The target is a haloacid dehalogenase-like hydrolase from Peronosporaceae.

Target sequence: MTSRRTWRYVTLDATGTLLRPTEAPGVTYLRFWESASGQTLSSSRRAAASDALSRHFPLEFARQSRRNPNFGANDSDATAFAWWRELLLNVMKRADVADCLAHHQEQGERFTRQVYAHFARPEAWTVFADARPTLERLHALDVPMGVISNFDERLEPLLEDLELRAFFDVVTTSFAEPQMKPHASIFLSTFRQLQREDADVDVSRFLHVGDHPVKDYRAAKTLGAQAKLLWRSKKKSPSDVRENDLIATLQQVVKDI

Starting binder sequence: NELIEDVLNFTFFNYSPDDMVEFLKDEGFDADDIDLEDFGDELFNALKELFSSDKSLFKRFFDKFFDNDDGFFSFSSWFGGGYTYEEFKEFVE

Backbone model:
């Protein structure tokens, strides 16, 4: 029995699917805080502060995203730096380590610019071990590929520095669109660019792969595309994902083709 | 109040406006006139006010959008840095 794929195109999420930060955010932020402030915490205070920063980051990210959506995307700002500057300073306030940054504007500016610059560089990120083999296999099969990511302007140059950019015909970020997942328009915009035909987009020919149950999997399924939820965690997977759509590794995308 | 805001920030960040409207309809509210294109401040603030005055409703909202155990949308995964589960229980009880 020949298992014949029905999709012609693949789109992939970036963070959590292709790459992840090399360190927990608290580790990185505390290192740059010590550099900018000239202070060094004791071993026990450093561990506690690092853990607190890492635990507070998701909450502050959600708060910032509600207050100023999509990394502050607008017509006048070419970068998301102002958005990240505000987030970073708020995260540092939560860990009770940042009084000097609040009292010394120059130290706060140095801290935020150094962290922002760091995450533009490839050493800040780790490519998942299954990413390149999967992309190489899809490329060898002549499958056009794109990236759809809720990400700022730094993603495309970062993918170039990580030697991943060449696999993709289209790299779509929410900051540049501007529109975020799970909104249908960011998917449709990317699908149209991949299809390149004058005809309406045939969403059923697209497979979207990502690690977010709502922003990736459900959004693509609701649109009528095919989808795989990449579930790398040991935690329980969401119950509303079809068993055949649940994968633990990217290589499972190409397993039967 | 801060907990309510953080739970709402989490759900607005991770879910769609349709999910919020569906919850409201399931709880018996008339949500047909909510402008989903303006998901912004009006719906968020209305839910915040509702949950501030009806903690039982807030708990049902939490139970709908969060896993009970150590799952992706669990209390410990998203809120363990800012809150303990005992603090949550005291707030909603």
């Amino acid at each position: 029995m020949t298992s014949r794929r029905t999709w012609r195109y693949v789109t992939l999420d970036a963070t959590g699917t292709l790459l992840r930060p090399t360190e927990a955010p608290g580790v990185t932020y505390l290192r740059f805080w010590e550099s900018a402030s000239g202070q060094t915490l004791s071993s026990s205070r450093r561990a506690a502060a690092s853990d607190a920063l890492s635990r507070h980051f998701p909450l502050e990210f959600a708060r910032q995203s509600r207050r100023n959506p999509n990394f502050g995307a607008n017509d006048s700002d070419a970068t998301a730096f102002a958005w990240w500057r505000e987030l970073l300073l708020n995260v540092m306030k939560r860990a009770d380590v940042a009084d000097c940054l609040a009292h010394h504007q120059e130290q706060g500016e140095r801290f935020t610019r150094q962290v922002y610059a760091h995450f533009a560089r490839p050493e800040a990120w780790t490519v998942f071990a299954d990413a390149r083999p999967t992309l190489e296999r899809l490329h060898a099969l002549d499958v056009p590929m794109g990236v759809i990511s809720n990400f700022d302007e730094r993603l495309e140059p970062l993918l170039e520095d990580l030697e991943l950019r060449a696999f993709f015909d289209v790299v779509t970020t929410s900051f540049a669109e501007p529109q975020m997942k799970p909104h249908a328009s960011i998917f449709l915009s990317t699908f149209r660019q991949l299809q390149r035909e004058d005809a309406d987009v045939d969403v059923s020919r697209f497979l979207h792969v990502g690690d977010h149950p709502v922003k990736d999997y459900r959004a693509a399924k609701t649109l009528g595309a095919q989808a795989k939820l990449l579930w790398r965690s040991k935690k329980k997977s969401p119950s509303d994902v079809r068993e055949n759509d649940l994968i633990a590794t990217l290589q499972q995308v190409v397993k039967d083709i | 109040n801060e907990l309510i805001e953080d739970v709402l920030n989490f759900t607005f960040f991770n879910y769609s406006p349709d999910d919020m409207v569906e919850f409201l309809k399931d709880e018996g509210f008339d949500a047909d006139d909510i402008d989903l294109e303006d998901f912004g401040d009006e719906l968020f603030n209305a839910l915040k006010e509702l949950f501030s005055s009806d903690k039982s409703l807030f708990k049902r909202f939490f139970d709908k959008f969060f896993d009970n155990d150590d799952g992706f949308f669990s209390f410990s995964s998203w809120f363990g840095g800012g809150y303990t589960y005992e603090e949550f229980k005291e707030f909603v009880e």

Every structure and every change in binding described here is a computed prediction, and none has been measured.

Are the binder replacements Phe12Leu and Ser74Thr likely to harm binding? No, they are likely neutral. Phe12, in the first helix, has no steady partner, and leucine only grazes the target's Arg66. Threonine at 74 brushes the target's Lys235 just as serine does. These mild changes alter little at the interface, and the starting design remains the current lead.

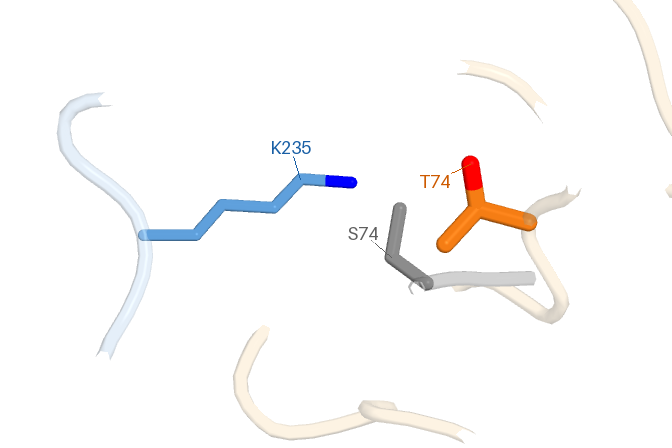
Ser74Thr near the target's Lys235, with the old side chain in gray, the new one in orange and target residues in blue. Only one of the repeated predictions is pictured each time, with dashes for its possible hydrogen bonds; the discussion ignores those that don't recur across predictions.

In what direction, if any, would Asp70Val and Phe72Asn move predicted binding? It stays about where it is. In the current lead, these loop residues rest against the target's Lys235 and Trp231 respectively, while neither new side chain finds a lasting partner. The loop's contacts therefore seem dispensable, and the design is not adopted.

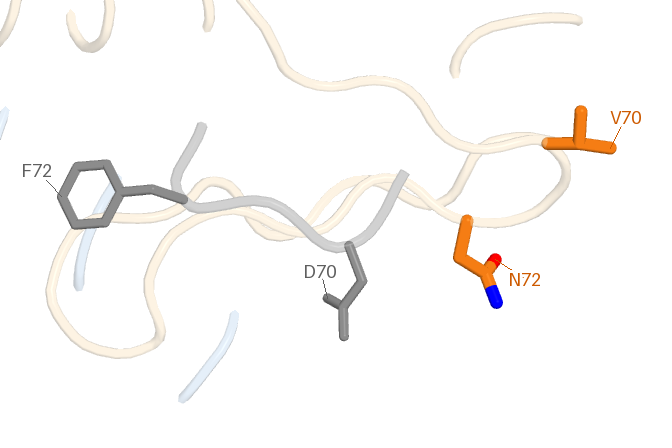
Phe72Asn and Asp70Val, with no target residue close enough to be drawn.

Do Phe13Glu and Tyr83Phe leave the predicted affinity intact? No, it drops sharply, and the binder cannot be placed reliably on the target. In the current lead, Phe13 lies against the target's Phe61 and Ser65 and hydrogen-bonds through its backbone to Lys215, while Tyr83 leans on the target's Leu59. Putting a charge beside an aromatic ring is plausibly costlier than removing tyrosine's hydroxyl, but the pair cannot be separated. Both are discarded.

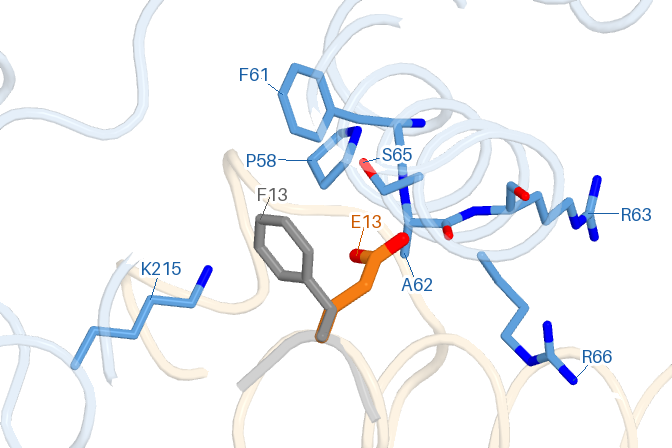
Phe13Glu laid onto the earlier pose, among target residues including Phe61, Ser65 and Lys215.

Is the predicted effect of Phe10Glu and Phe72Trp enhancing, neutral or detrimental? Strongly detrimental, with no dependable model of the complex. Phe10 only skims the target's Ala62, so its contacts hardly explain the loss, though a charge here might upset the binder's own packing. Position 72, beside the target's Trp231, tolerates a small asparagine but may lack room for tryptophan. The current lead stands.

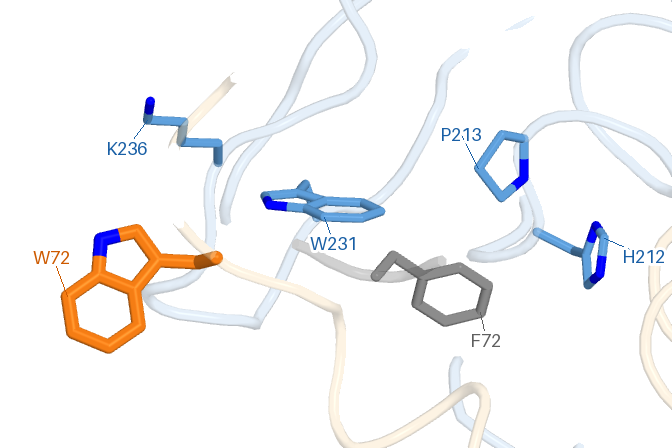
Phe72Trp laid onto the earlier pose, near the target's His212, Pro213, Trp231 and Lys236.

True or false: Phe10His and Asn14Tyr would cost the binder some predicted binding. True, much is lost, and again no trustworthy pose emerges. In the current lead, Asn14 nestles against the target's His212 and hydrogen-bonds to it, a fit that bulky tyrosine may be unable to copy. Both designs that make position 10 more polar also fare badly, which casts suspicion on losing Phe10 without isolating it. Neither replacement is kept.

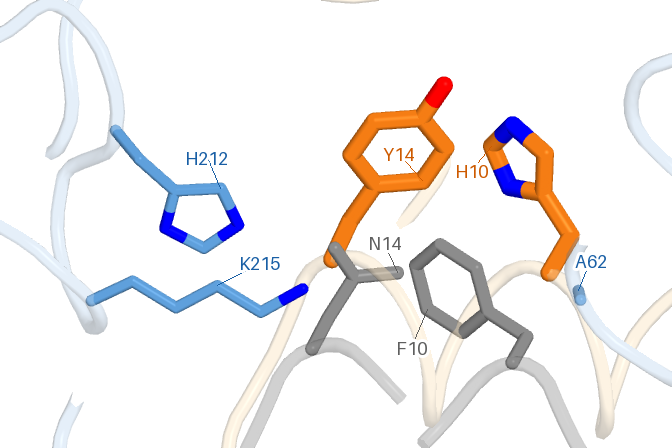
Asn14Tyr and Phe10His, with the target's Ala62, His212 and Lys215.

Are Asn9Asp and Phe39Asn likely to harm binding? No, they are likely beneficial. Asn9, in the first helix, sits against the target's Ala62 and Arg63. Aspartate has nearly the same shape but a negative charge, and it forms salt bridges with the target's Arg63 and Arg66. In a loop, Asn39 reaches the target's Pro69, where phenylalanine had no regular partner. The pose shifts, and the binder's Phe12 settles against Arg66. Charge pairing is an attractive explanation, although either replacement could contribute. This design becomes the current lead.

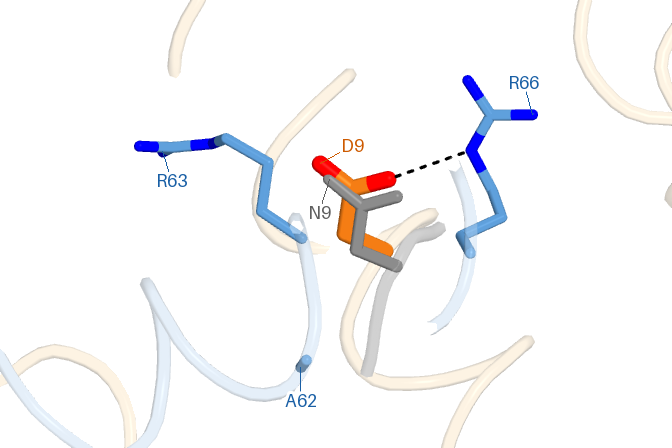
Asn9Asp beside the target's Ala62, Arg63 and Arg66.

In what direction, if any, would Phe13Leu and Ser74Ile move predicted binding? In neither direction to speak of. Leu13 gives up the target's Ser65 but keeps the packing with Phe61 and Ala62 and the backbone hydrogen bond to Lys215. In a shifted pose, Ile74 meets the target's Pro213, where serine had no stable contact. Position 13 appears to need a nonpolar side chain more than a ring. The current lead is unchanged.

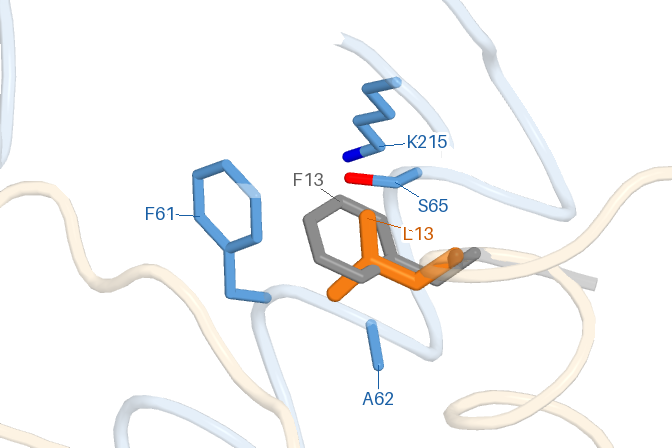
Phe13Leu with the target's Phe61, Ala62, Ser65 and Lys215.

Do Asp70Phe and Phe72Gln leave the predicted affinity intact? Yes, it is essentially intact. Gln72 loses the packing that phenylalanine has with the target's His212 and Trp231. Meanwhile, as the binder repositions, position 70 trades glancing contact with the target's Lys235 and Lys236 for packing against Pro213 and Val214. One ring may compensate for the other, or this loop may simply matter little. The design is set aside.

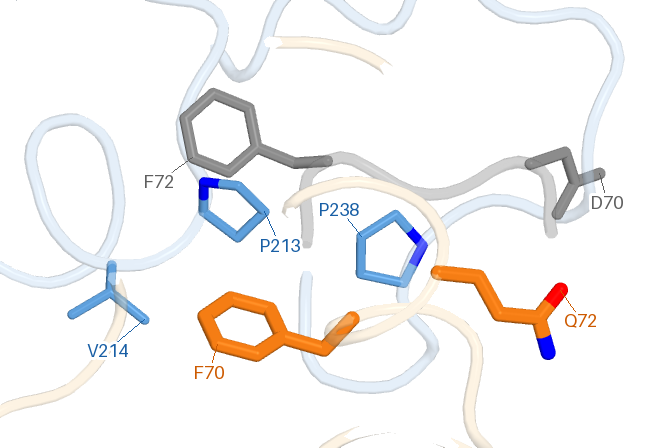
Asp70Phe and Phe72Gln, with the target's Pro213, Val214 and Pro238.

Is the predicted effect of Asp6Ser and Phe12Trp enhancing, neutral or detrimental? Neutral. Ser6 surrenders aspartate's salt bridge to the target's Arg63 and its packing with Leu59, and merely brushes Arg94. Trp12 lies against the target's Arg66, as phenylalanine does. The pose moves: the binder's Asn39 leaves the target's Pro69, but its Glu2 pairs with Arg94 and its Phe10 meets Pro58. These exchanges may balance out, and the current lead stays.

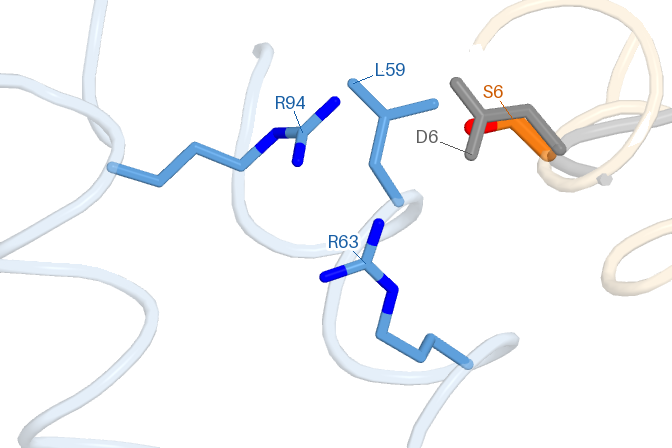
Asp6Ser with the target's Leu59, Arg63 and Arg94.

True or false: Ser77Leu and Gly81Ser would cost the binder some predicted binding. False; binding is expected to hold. Leucine cannot make the side-chain hydrogen bond that serine offers the target's Lys235, and it finds no substitute. Position 81, in the sixth helix, swaps a backbone hydrogen bond to the target's His56 for packing against Leu59 as the pose adjusts. Neither bond looks essential, and neither replacement is carried forward.

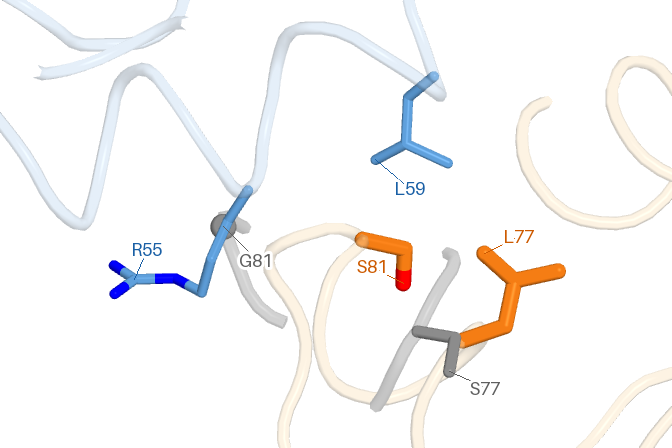
Gly81Ser and Ser77Leu, with the target's Arg55 and Leu59.

Are Asp9Glu and Phe79Gln likely to harm binding? No, they are likely neutral. The longer Glu9 lies along the target's Arg63 and Arg66 but keeps a salt bridge only with Arg66. Gln79 loses phenylalanine's contact with the target's Leu59, while a shift in pose lets the binder's Asn39 hydrogen-bond to the backbone of Arg66. Either acid seems acceptable at position 9, and the current lead keeps its aspartate and Phe79.

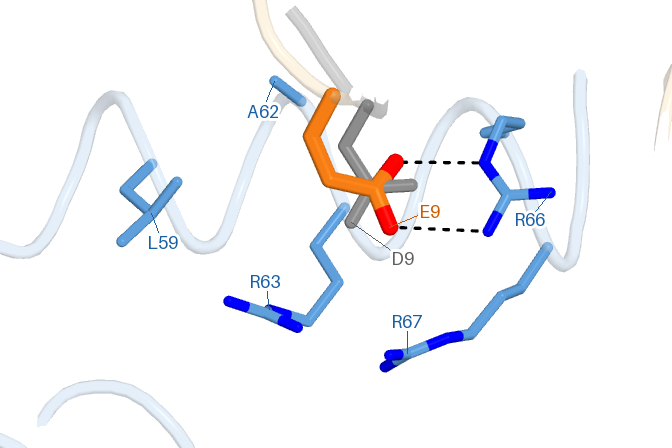
Asp9Glu near target residues including Arg63, Arg66 and Arg67.

In what direction, if any, would Phe13Leu and Asp41Lys move predicted binding? Downward. Leu13 behaves as before, holding the target's Phe61, Ala62 and Lys215. Asp41, in the third helix, forms a salt bridge with the target's Arg66, whereas lysine carries the same charge as arginine and makes no lasting contact. Since Leu13 is tolerated alongside Ile74, the charge reversal is the likelier cause, though the pose also shifts and the binder's Phe72 leaves the target's Trp231. The design is dropped.

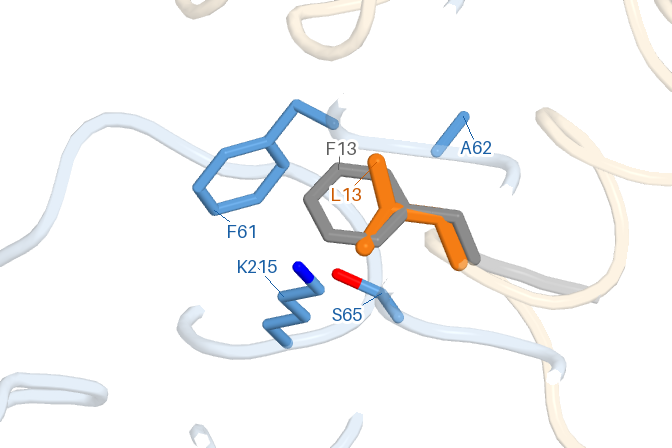
Phe13Leu beside the target's Phe61, Ala62, Ser65 and Lys215.

Do Ser16Thr and Gly82Thr leave the predicted affinity intact? It actually increases. Ser16, in the loop after the first helix, grazes the target's Arg218, and threonine also brushes Pro182. Position 82 extends its faint contact with the target's His56 to Leu59 and Arg94. The pose shifts, but such light touches do not clearly explain the gain. Both replacements enter the current lead.

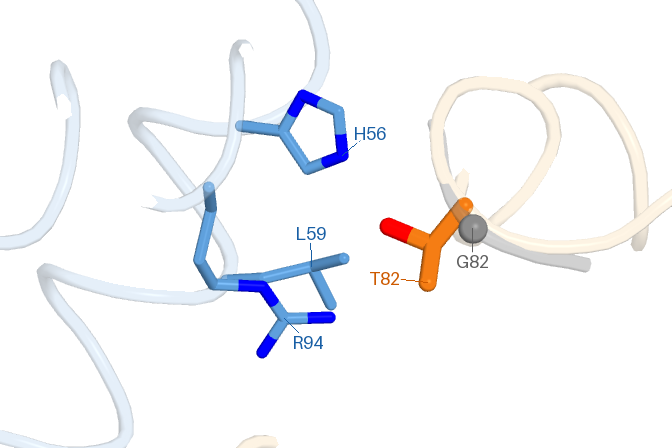
Gly82Thr with the target's His56, Leu59 and Arg94.

Is the predicted effect of Phe73Leu and Thr82Gly enhancing, neutral or detrimental? Neutral. Position 73 has no consistent partner with either side chain, and restoring glycine at 82 removes threonine's light contacts. Elsewhere, the binder's Asp69 and Asp70 gain hydrogen bonds to the target's Ser239, and its Phe72 meets Val214. Thr82 thus seems dispensable, though these gains could mask a loss. The current lead retains Phe73 and Thr82.

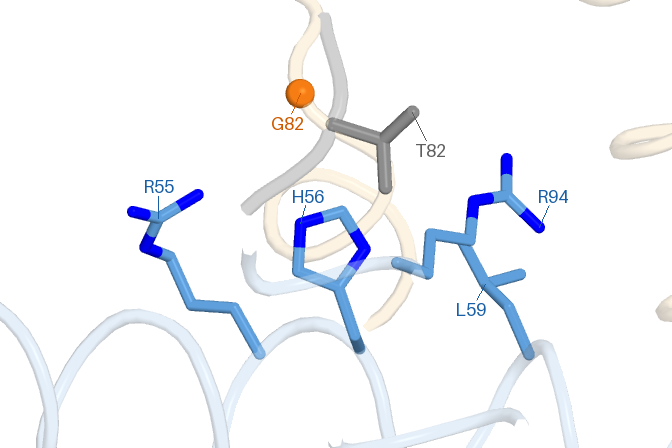
Thr82Gly with the target's Arg55, His56, Leu59 and Arg94.

True or false: Asn39Leu and Phe44Glu would cost the binder some predicted binding. True, and the loss is large. Leu39 loses asparagine's contact with the target's Pro69. Glu44 forms a salt bridge with the target's Arg66, where phenylalanine had packed, but the pose shifts and the binder's Asp41 loses its own bridge to that arginine. The new acid may merely displace an existing partner while sacrificing a useful ring, although Leu39 could share the blame. Both are rejected.

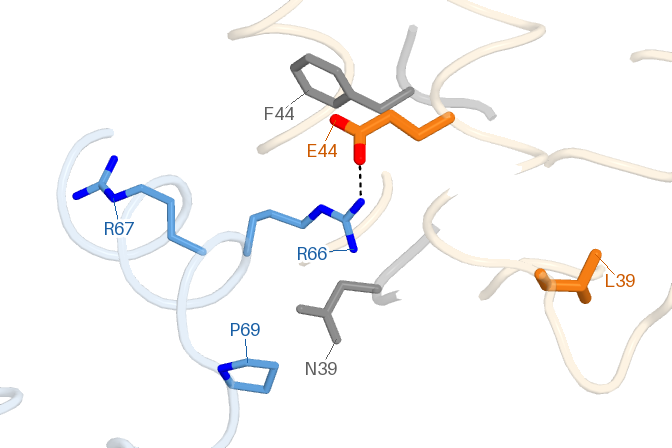
Phe44Glu and Asn39Leu, with the target's Arg66, Arg67 and Pro69.

Are Asp9Lys and Asn14Arg likely to harm binding? Yes, likely very harmful, and no credible pose remains. Lys9 puts a positive charge where aspartate pairs with the target's Arg63 and Arg66, inviting repulsion. Arg14 replaces the compact hydrogen-bonding partner of the target's His212 with a long, positive side chain. Either could be enough, and the current lead stands.

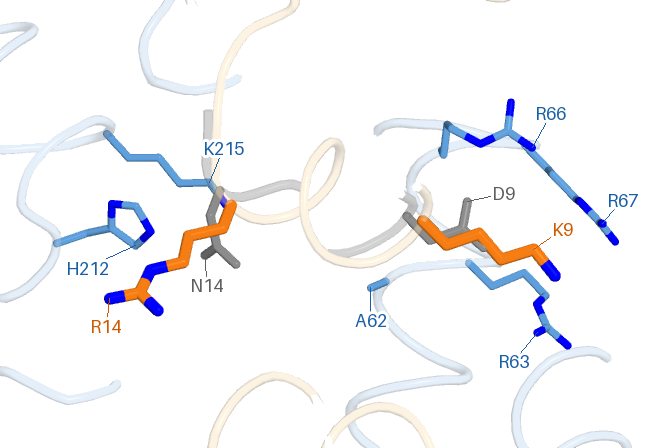
Asp9Lys and Asn14Arg laid onto the earlier pose, near target residues including Arg63, Arg66 and His212.

In what direction, if any, would Phe13Leu and Thr84Ile move predicted binding? Upward. Leu13 again releases the target's Ser65 while keeping Phe61, Ala62 and Lys215. Thr84 has no steady partner, but the more hydrophobic isoleucine packs against the target's Leu59. As the pose shifts, the binder's Phe75 reaches the target's Phe57, its Trp78 meets Arg20, and its Asn39 hydrogen-bonds to the backbone of Arg67. In exchange, its Phe79 leaves Leu59 and its Gly81 leaves His56. Earlier Leu13 designs show no gain, which hints at Ile84, but the two may work together. This design becomes the current lead.

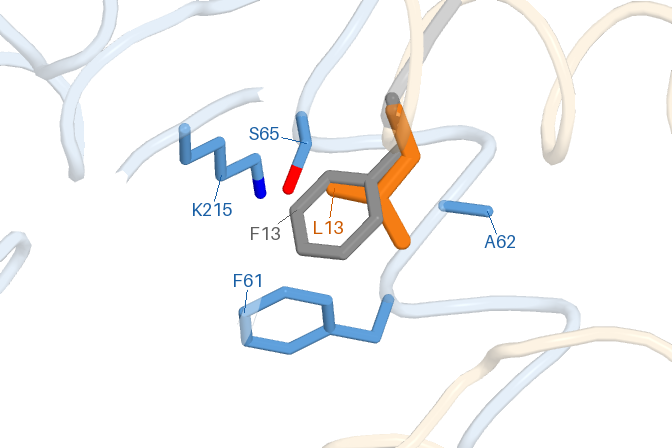
Phe13Leu among the target's Phe61, Ala62, Ser65 and Lys215.

That design is the best overall, with a confidently modelled interface and far better predicted binding than the start. It carries Asn9Asp, Phe13Leu, Ser16Thr, Phe39Asn, Gly82Thr and Thr84Ile.

Final binder sequence: NELIEDVLDFTFLNYTPDDMVEFLKDEGFDADDIDLEDNGDELFNALKELFSSDKSLFKRFFDKFFDNDDGFFSFSSWFGGTYIYEEFKEFVE

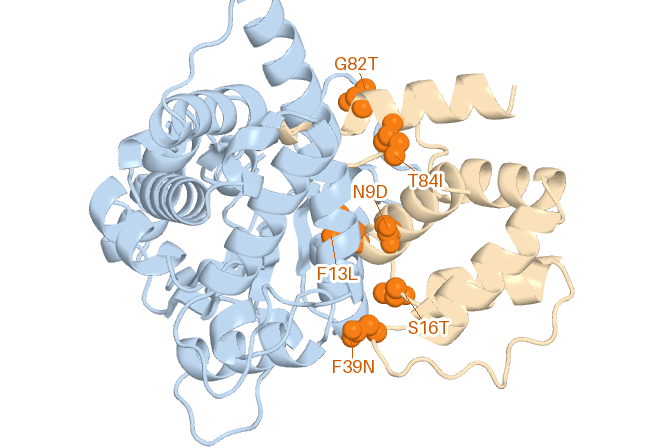
The whole final complex, with the target in pale blue, the binder in pale orange and side chains that differ from the start as orange spheres.

Against this target, the predictions favor a binder that surrounds the target's Arg66 with both acids and rings: aspartate or glutamate at binder position 9, Asp41, and aromatic side chains at 12 and 44. In the final model, the binder's Asp19 and Glu87 also pair with the target's Arg218 and Arg55, though neither is tested by replacement.

They also favor nonpolar cover for the target's stretch from Phe57 to Ala62, supplied by the binder's Phe10, leucine or phenylalanine at 13, Phe75, Phe79 and Ile84. Compact polar side chains appear to suit binder position 14, facing the target's His212, and position 39, beside its Arg67 and Pro69. Binder positions 6, 70, 73, 74, 77 and 81 look more forgiving, as does 72 with a smaller side chain.

The predictions disfavor positive charge at binder positions 9 and 41, polar or charged residues at 10, an acid at 13 or 44, and long or bulky side chains at 14. Each warning comes from paired replacements, so it marks a likely hazard rather than an isolated cause.